How does a binder grip a patch of β-strands where oily and aromatic side chains lie among serines and glutamates? It has to cover the nonpolar groups without leaving polar ones stranded away from water. That is the problem this site on Immunity protein 51, from the Terrabacteria group, poses for a nanobody. All structures and outcomes here are model predictions, and experiments might show something different.

Target sequence: MNEDLEKKLEPFFWIEYKGGVSLGLSAGSFKKEIFDTRKDEGFEGNGYDWGSLARVFLNEKMPELKGEINLDPEAEMFSAYSKNAMALQKFALGFRAMCDDDEMMSNLFSQVEID

Starting nanobody: QVQLVESGGGLVQAGGSLRLSCAASGRTSSIAAIGWFRQAPGKEREIVGAIIMFGGYTYYADSVRGRVTISRDYAQNTVYLQMNSLKPEDTAVYYCAAFTSRNLYEELTEEKADYWGQGTQVTVSS

Modelled complex:
């Protein structure tokens, strides 16, 4: 495991295994203030909310990766996985960098639709 | 800090099926993988299979490939081992184990496991 990659992705964590790689986040606190801007619509900053944001991010910023990245969110956990380590790493770094750009993150989050 | 409790063991006839459960509690967010191991009388403990907790990737030992399925219920922090077409040689104590390492590229071995359940007995009669 590359310690530099792991640090760049915090608070997301990176798991490597024979069948591929995964990016995970224990949801509920990181960037909650962004999700709270739409709290009245039911957003809590949970794993499902992160999954919805990740789908918009893929569609808008990295559409070439959509066939490579699998999203498997849960209430407590966001996860993305791929058998293509290069693709997931590109997604992970881009998605994490989005989190440092409040304007971009808010713009993408505004595009998340309510079911 | 992590506790694992297996359940669902018992006596089953050859050709039958059984589902084992591994309930995790405590600091479960630290778990990167859950593995199922078994130990038959007089033999070393061996891996049956494992699931990566994020993304659901599964791994199976050759001895059980095609006959077992590992799945997960995220809401209940529970991992299942579904065993079908059971044979007398599947008789063993089955253990679940938790791995907290995030570098799981190498084979998941019992020496790398951080937490263990107490085990559940599965007996397959002929």
């Amino acid at each position: 495991m590359n310690e530099d990659l792991e640090k760049k992705l915090e608070p997301f964590f990176w798991i490597e295994y024979k069948g591929g790689v995964s990016l995970g986040l224990s949801a509920g606190s990181f960037k909650k203030e962004i999700f709270d801007t739409r709290k009245d619509e039911g957003f809590e900053g949970n794993g499902y909310d992160w999954g919805s944001l990740a789908r918009v991010f893929l569609n808008e910023k990295m559409p070439e990766l959509k066939g490579e990245i699998n999203l498997d969110p849960e209430a407590e956990m966001f996860s993305a996985y791929s058998k293509n380590a290069m693709a997931l790493q590109k997604f992970a770094l881009g998605f994490r960098a989005m989190c440092d750009d409040d304007e971009m993150m808010s713009n993408l989050f505004s595009q998340v639709e309510i079911d | 800090q992590v506790q694992l409790v297996e359940s669902g063991g018992g006596l089953v006839q050859a050709g039958g099926s059984l589902r084992l459960s591994c309930a995790a509690s405590g600091r479960t967010s630290s778990i990167a993988a859950i593995g199922w191991f078994r130990q038959a009388p007089g033999k070393e403990r061996e891996i049956v299979g494992a699931i990566i907790m994020f993304g659901g990737y599964t791994y199976y030992a050759d001895s059980v490939r095609g006959r077992v399925t590992i799945s997960r219920d995220y809401a209940q922090n529970t991992v299942y081992l579904q065993m079908n077409s059971l044979k007398p040689e599947d008789t063993a104590v089955y253990y679940c184990a938790a791995f907290t390492s995030r570098n799981l590229y190498e084979e998941l071995t019992e020496e790398k496991a951080d937490y263990w359940g107490q085990g559940t007995q599965v007996t397959v009669s002929s």

Residues are numbered sequentially along each chain, not by an antibody scheme. Each step mutates the baseline, the best nanobody so far.

## Step 1: I52L/Y105E

The binder's Ile52 (CDR2) and Tyr105 (CDR3) both touch target Tyr17, and Tyr105 also meets target Lys18 and pairs backbones with Glu16. What does I52L/Y105E do?

Predicted affinity is lower, so the baseline stands. No reliable binding geometry emerges. A negative charge near target Glu16 may be unwelcome, but this step cannot separate the two mutations.

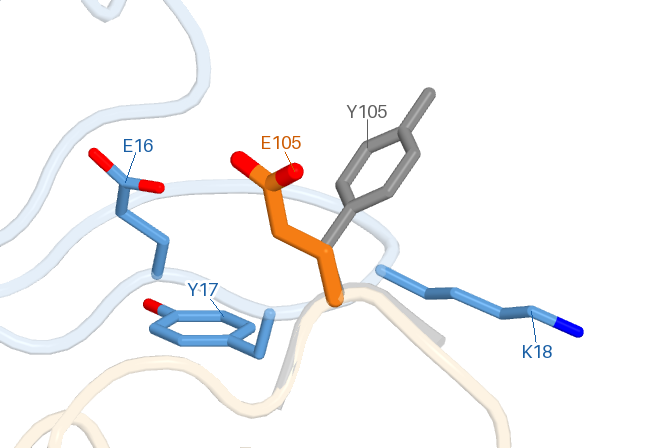
Y105E beside target Glu16, Tyr17 and Lys18, with the old side chain gray, the new one orange and target residues blue. Here and below, any dashes link polar atoms that lie close in one sampled model; the description keeps to bonds found in a majority of the models.

## Step 2: G56P/E106D

Binder Gly56 (CDR2) grazes target Asp72, while binder Glu106 (CDR3) has no lasting contact. How does G56P/E106D fare?

The predicted effect is positive, and both mutations enter the baseline. Pro56 rests on target Tyr81, while Asp106 finds no partner. Binder Arg102 gains target Trp14, and binder Tyr57 loses target Gly19. Proline may add packing and stiffen the loop, though neither mutation is tested alone.

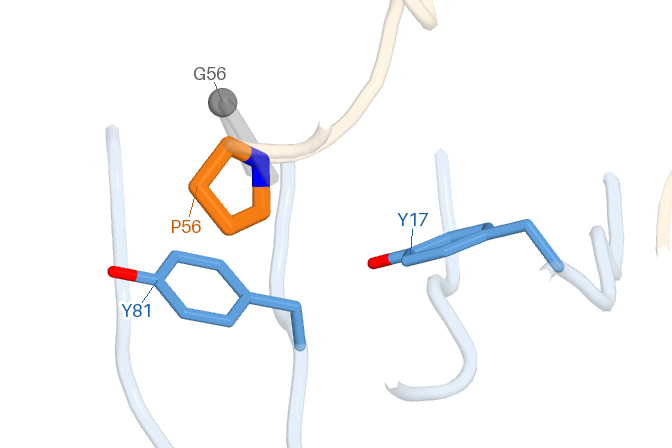
G56P with target Tyr17 and Tyr81.

## Step 3: L104P

In CDR3, Leu104 hydrogen-bonds to target Glu16, backbone to backbone. What follows from L104P?

The variant is expected to be a far weaker binder and is dropped. It cannot be placed on the target with confidence. Proline lacks an amide hydrogen and restricts the backbone, so it probably disrupts the pairing.

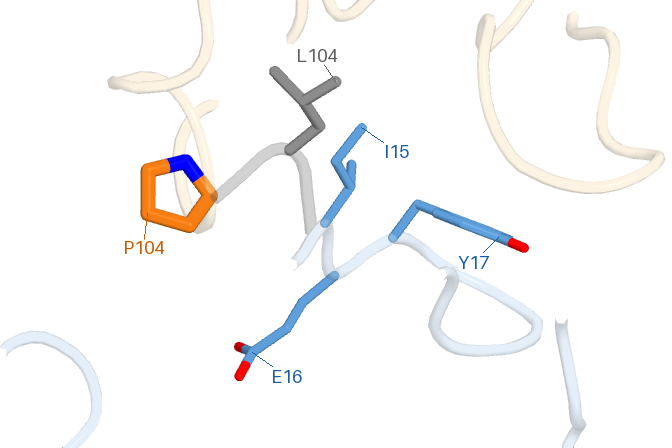
L104P laid onto the earlier pose, with target Ile15, Glu16 and Tyr17.

## Step 4: I52L

Binder Ile52 lies against target Tyr17. What does I52L do alone?

Predicted affinity is about the same, and isoleucine stays. Leucine reaches the same ring, suggesting that either branching pattern fits. This points to Y105E as the likelier cause of the loss in step 1.

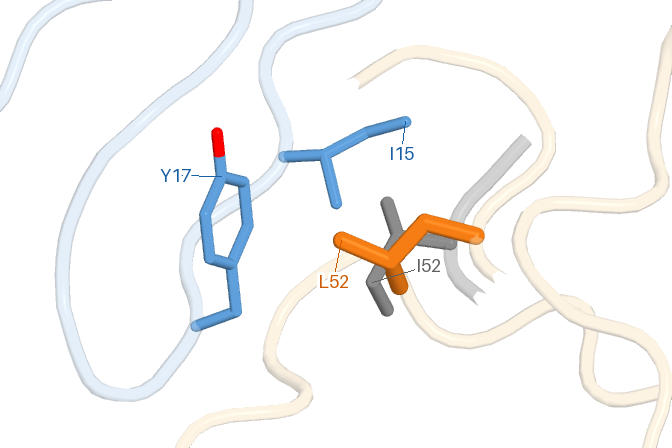
I52L with target Ile15 and Tyr17.

## Step 5: S29Y

Ser29, in CDR1, only brushes target Phe13 and Ser26. What comes of the larger side chain in S29Y?

The predicted effect is neutral, so the baseline holds. Tyr29 settles against Phe13, a reminder that an added contact need not bring a gain.

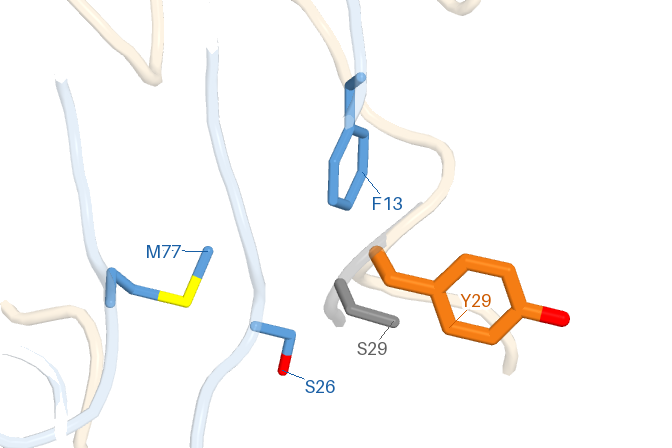
S29Y with target Phe13, Ser26 and Met77.

## Step 6: Y105N

In the baseline, Tyr105 touches target Lys18 and shares a backbone hydrogen bond with target Glu16. How does Y105N compare?

It is superior by the score and becomes the baseline. Asn105 lies against target Glu16 and Tyr17, without the earlier hydrogen bond. A small, neutral polar residue may suit this spot better than a ring or an acid, although the contacts alone do not explain the gain.

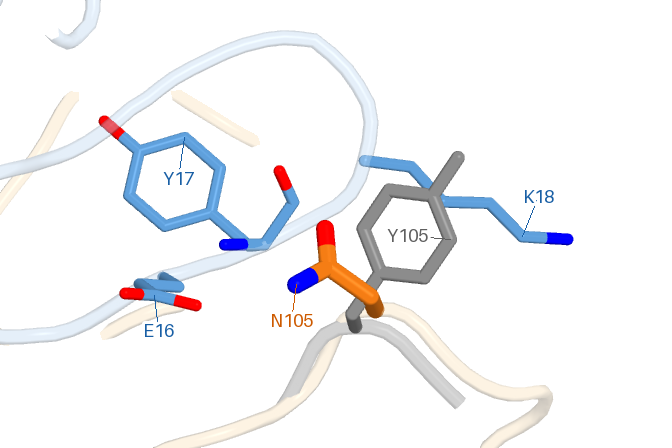
Y105N with target Glu16, Tyr17 and Lys18.

## Step 7: S29L

Binder Ser29 still skims target Phe13 and Ser26. What is the effect of S29L?

Predicted affinity hardly moves, and serine remains. Leu29 contacts Ser26. Since tyrosine is also neutral here, the position seems to contribute little.

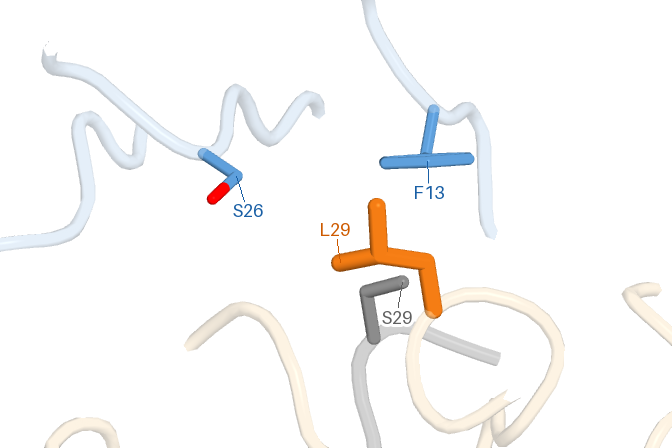
S29L with target Phe13 and Ser26.

## Step 8: M53R

Met53, in CDR2, makes no consistent contact with the target. What happens with M53R?

The mutation is expected to enhance affinity greatly and is carried forward. Arg53 hydrogen-bonds to target Ser26. Binder Phe54 gains target Gly24 and Leu25, binder Ala32 shifts from target Ile15 to Phe13, and binder Asn105 loses target Glu16. Arginine's long reach and hydrogen-bond donors probably help seat CDR2, and its charge may suit this acidic protein.

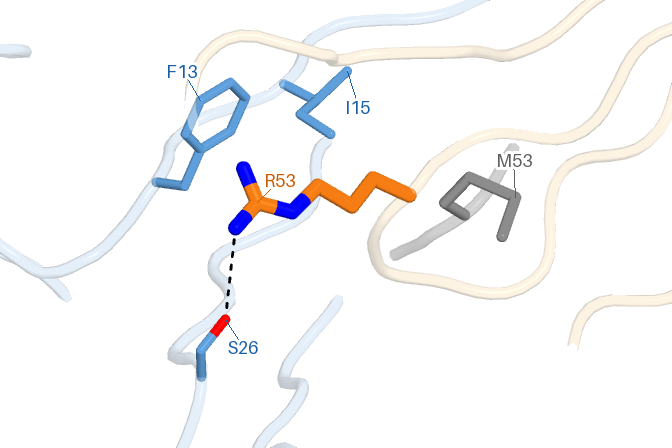
M53R with target Phe13, Ile15 and Ser26.

## Step 9: I34V/L108P

Neither Ile34 in CDR1 nor Leu108 in CDR3 steadily touches the target. Does I34V/L108P matter?

The variant is about level by the score and is not kept. The new residues also lack stable target contacts, which likely explains the tolerance.

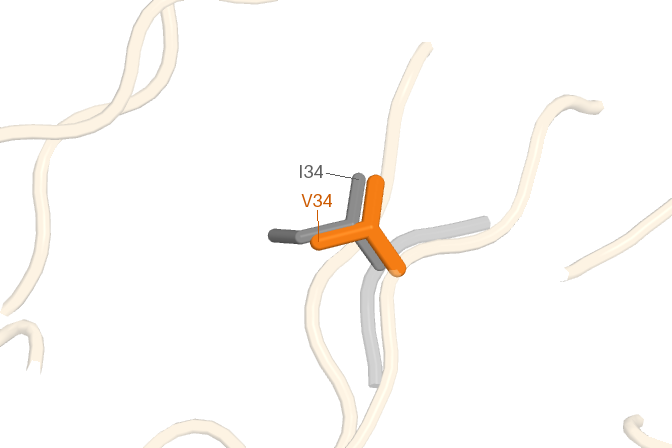
I34V, with no target residue near enough to draw.

## Step 10: L104Y

Binder Leu104 now sits against target Ile15 and Tyr17 while pairing with the Glu16 backbone. How does L104Y turn out?

Predicted affinity is far lower, so leucine stays. Tyr104 keeps all those contacts, while binder Ile52 gains target Ile15 and binder Ala32 loses target Phe13. The bulkier ring may shift the fit, but these small changes do not explain so large a loss.

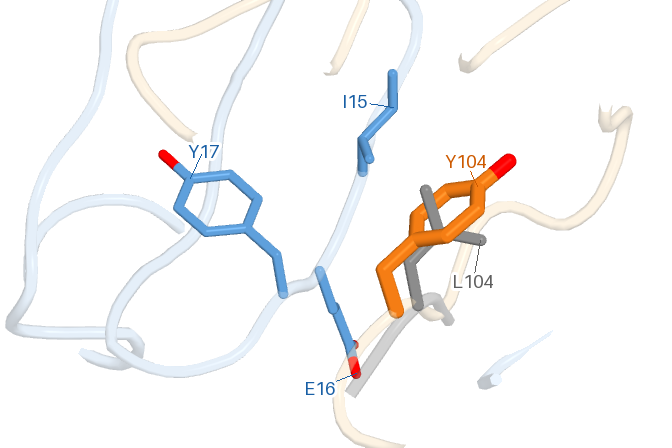
L104Y with target Ile15, Glu16 and Tyr17.

## Step 11: I52L

Binder Ile52 still touches target Tyr17, but now has Arg53 as its neighbor. What does I52L do in this setting?

Again the predicted effect is neutral, and the baseline is unchanged. Leu52 contacts target Ile15 and Tyr17, and binder Ala32 also reaches Ile15. Binder Phe54 trades its hydrogen bond to target Ser22 and its contact with Leu25 for packing against Ser22 and Leu23. These changes may cancel out.

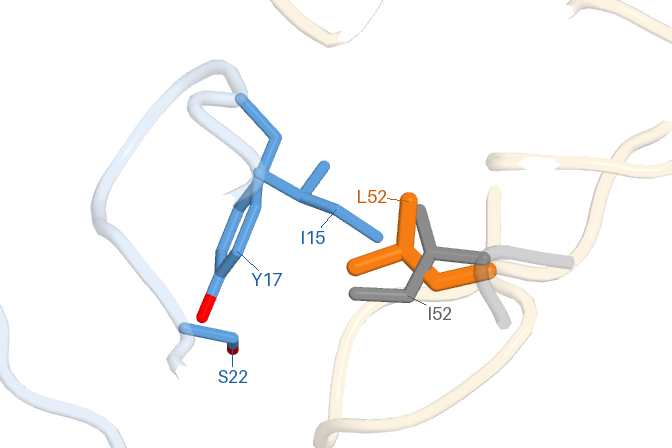
I52L with target Ile15, Tyr17 and Ser22.

## Step 12: R53T

Binder Arg53 hydrogen-bonds to target Ser26. What results from R53T, which offers a short polar side chain?

The variant is far inferior by the score and is discarded. Thr53 merely grazes target Met77, binder Phe54 loses target Leu25, and binder Ala32 gains target Ile15. Polarity alone appears insufficient without arginine's length or charge.

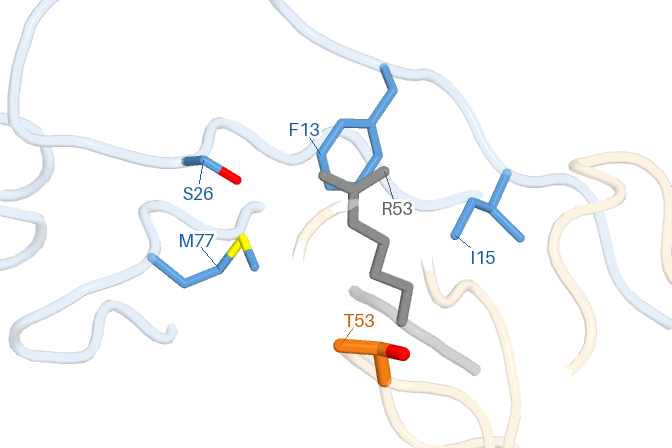
R53T with target Phe13, Ile15, Ser26 and Met77.

## Step 13: N103E/E107P

In CDR3, Asn103 touches target Met1, and Glu107 has no regular target partner. Where does N103E/E107P lead?

The pair is expected to reduce affinity and is not adopted. Glu103 keeps the Met1 contact and hydrogen-bonds to its backbone, but lies near target Glu16. Pro107 stays unengaged, and binder Ala32 gains target Ile15. Repulsion between the glutamates may outweigh the new bond, or proline may strain the loop.

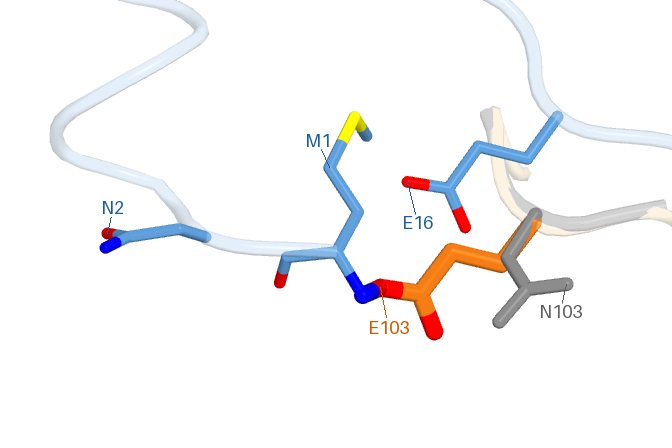
N103E with target Met1, Asn2 and Glu16.

## Step 14: Y57N

Tyr57, in CDR2, leans on target Tyr17. How does Y57N fare?

The predicted effect is negative, and tyrosine is retained. Asn57 touches and hydrogen-bonds to Tyr17, and binder Ala32 and Ile52 gain target Ile15. However, binder Arg53, Phe54 and Leu104 lose their links to target Ser26, Leu25 and Ile15, respectively. The ring may help position the wider interface.

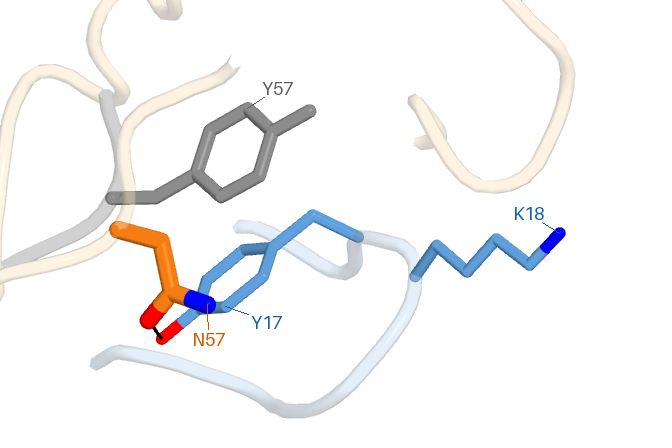
Y57N with target Tyr17 and Lys18.

## Step 15: N103E/N105P

Binder Asn103 contacts target Met1, and binder Asn105 contacts target Tyr17. What does N103E/N105P bring?

The variant is expected to be a much weaker binder and is set aside. No dependable pose is found. Proline may distort the stretch that pairs with target Glu16, and Glu103 may repel that same residue, but their shares are unknown.

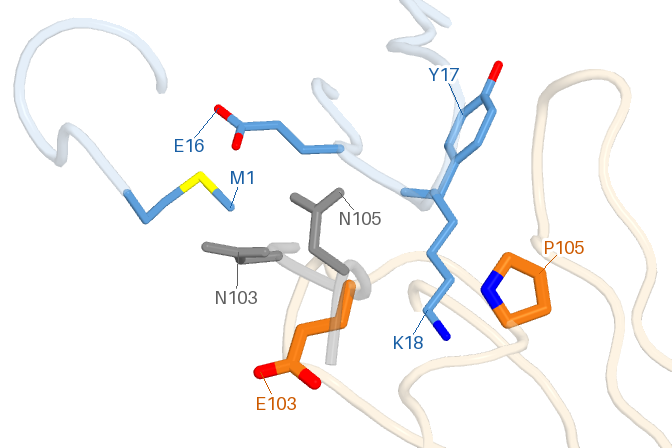
N103E/N105P laid onto the earlier pose, with target Met1, Glu16, Tyr17 and Lys18.

## What this target wants

The best design carries M53R/G56P/Y105N/E106D. Its predicted affinity is far higher than the starting nanobody's, and its interface is modelled with moderate confidence.

Final sequence: QVQLVESGGGLVQAGGSLRLSCAASGRTSSIAAIGWFRQAPGKEREIVGAIIRFGPYTYYADSVRGRVTISRDYAQNTVYLQMNSLKPEDTAVYYCAAFTSRNLNDELTEEKADYWGQGTQVTVSS

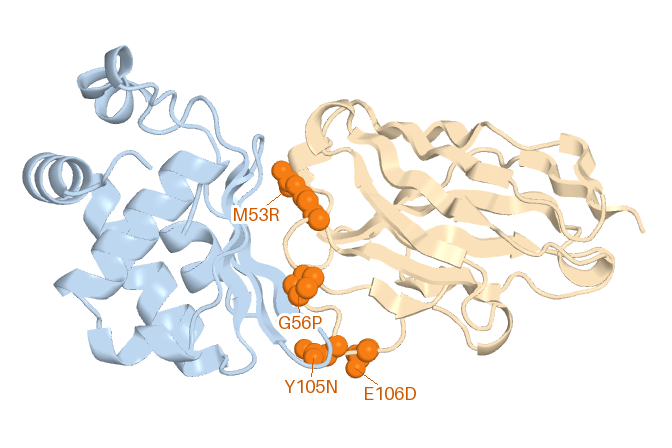
The final complex, with the target pale blue, the binder pale orange and side chains that differ from the start as orange spheres.

In CDR2, the predictions favor a long hydrogen-bond donor, Arg53, reaching target Ser26. They also favor an aromatic residue at 57 against target Tyr17, with either isoleucine or leucine at 52. Binder Phe54, never varied, covers target Phe13, Ile15 and Met77, while binder Pro56, introduced together with Asp106, meets target Tyr81.

In CDR3, they favor backbone pairing of Arg102 and Leu104 with target Glu16, leucine's moderate bulk at 104, and a small neutral amide at 105. They weigh against proline or tyrosine at 104, threonine at 53 and asparagine at 57. Less certainly, because these come only in double mutations, they disfavor proline at 105 and glutamate at 103 or 105, close to the target's own Glu16.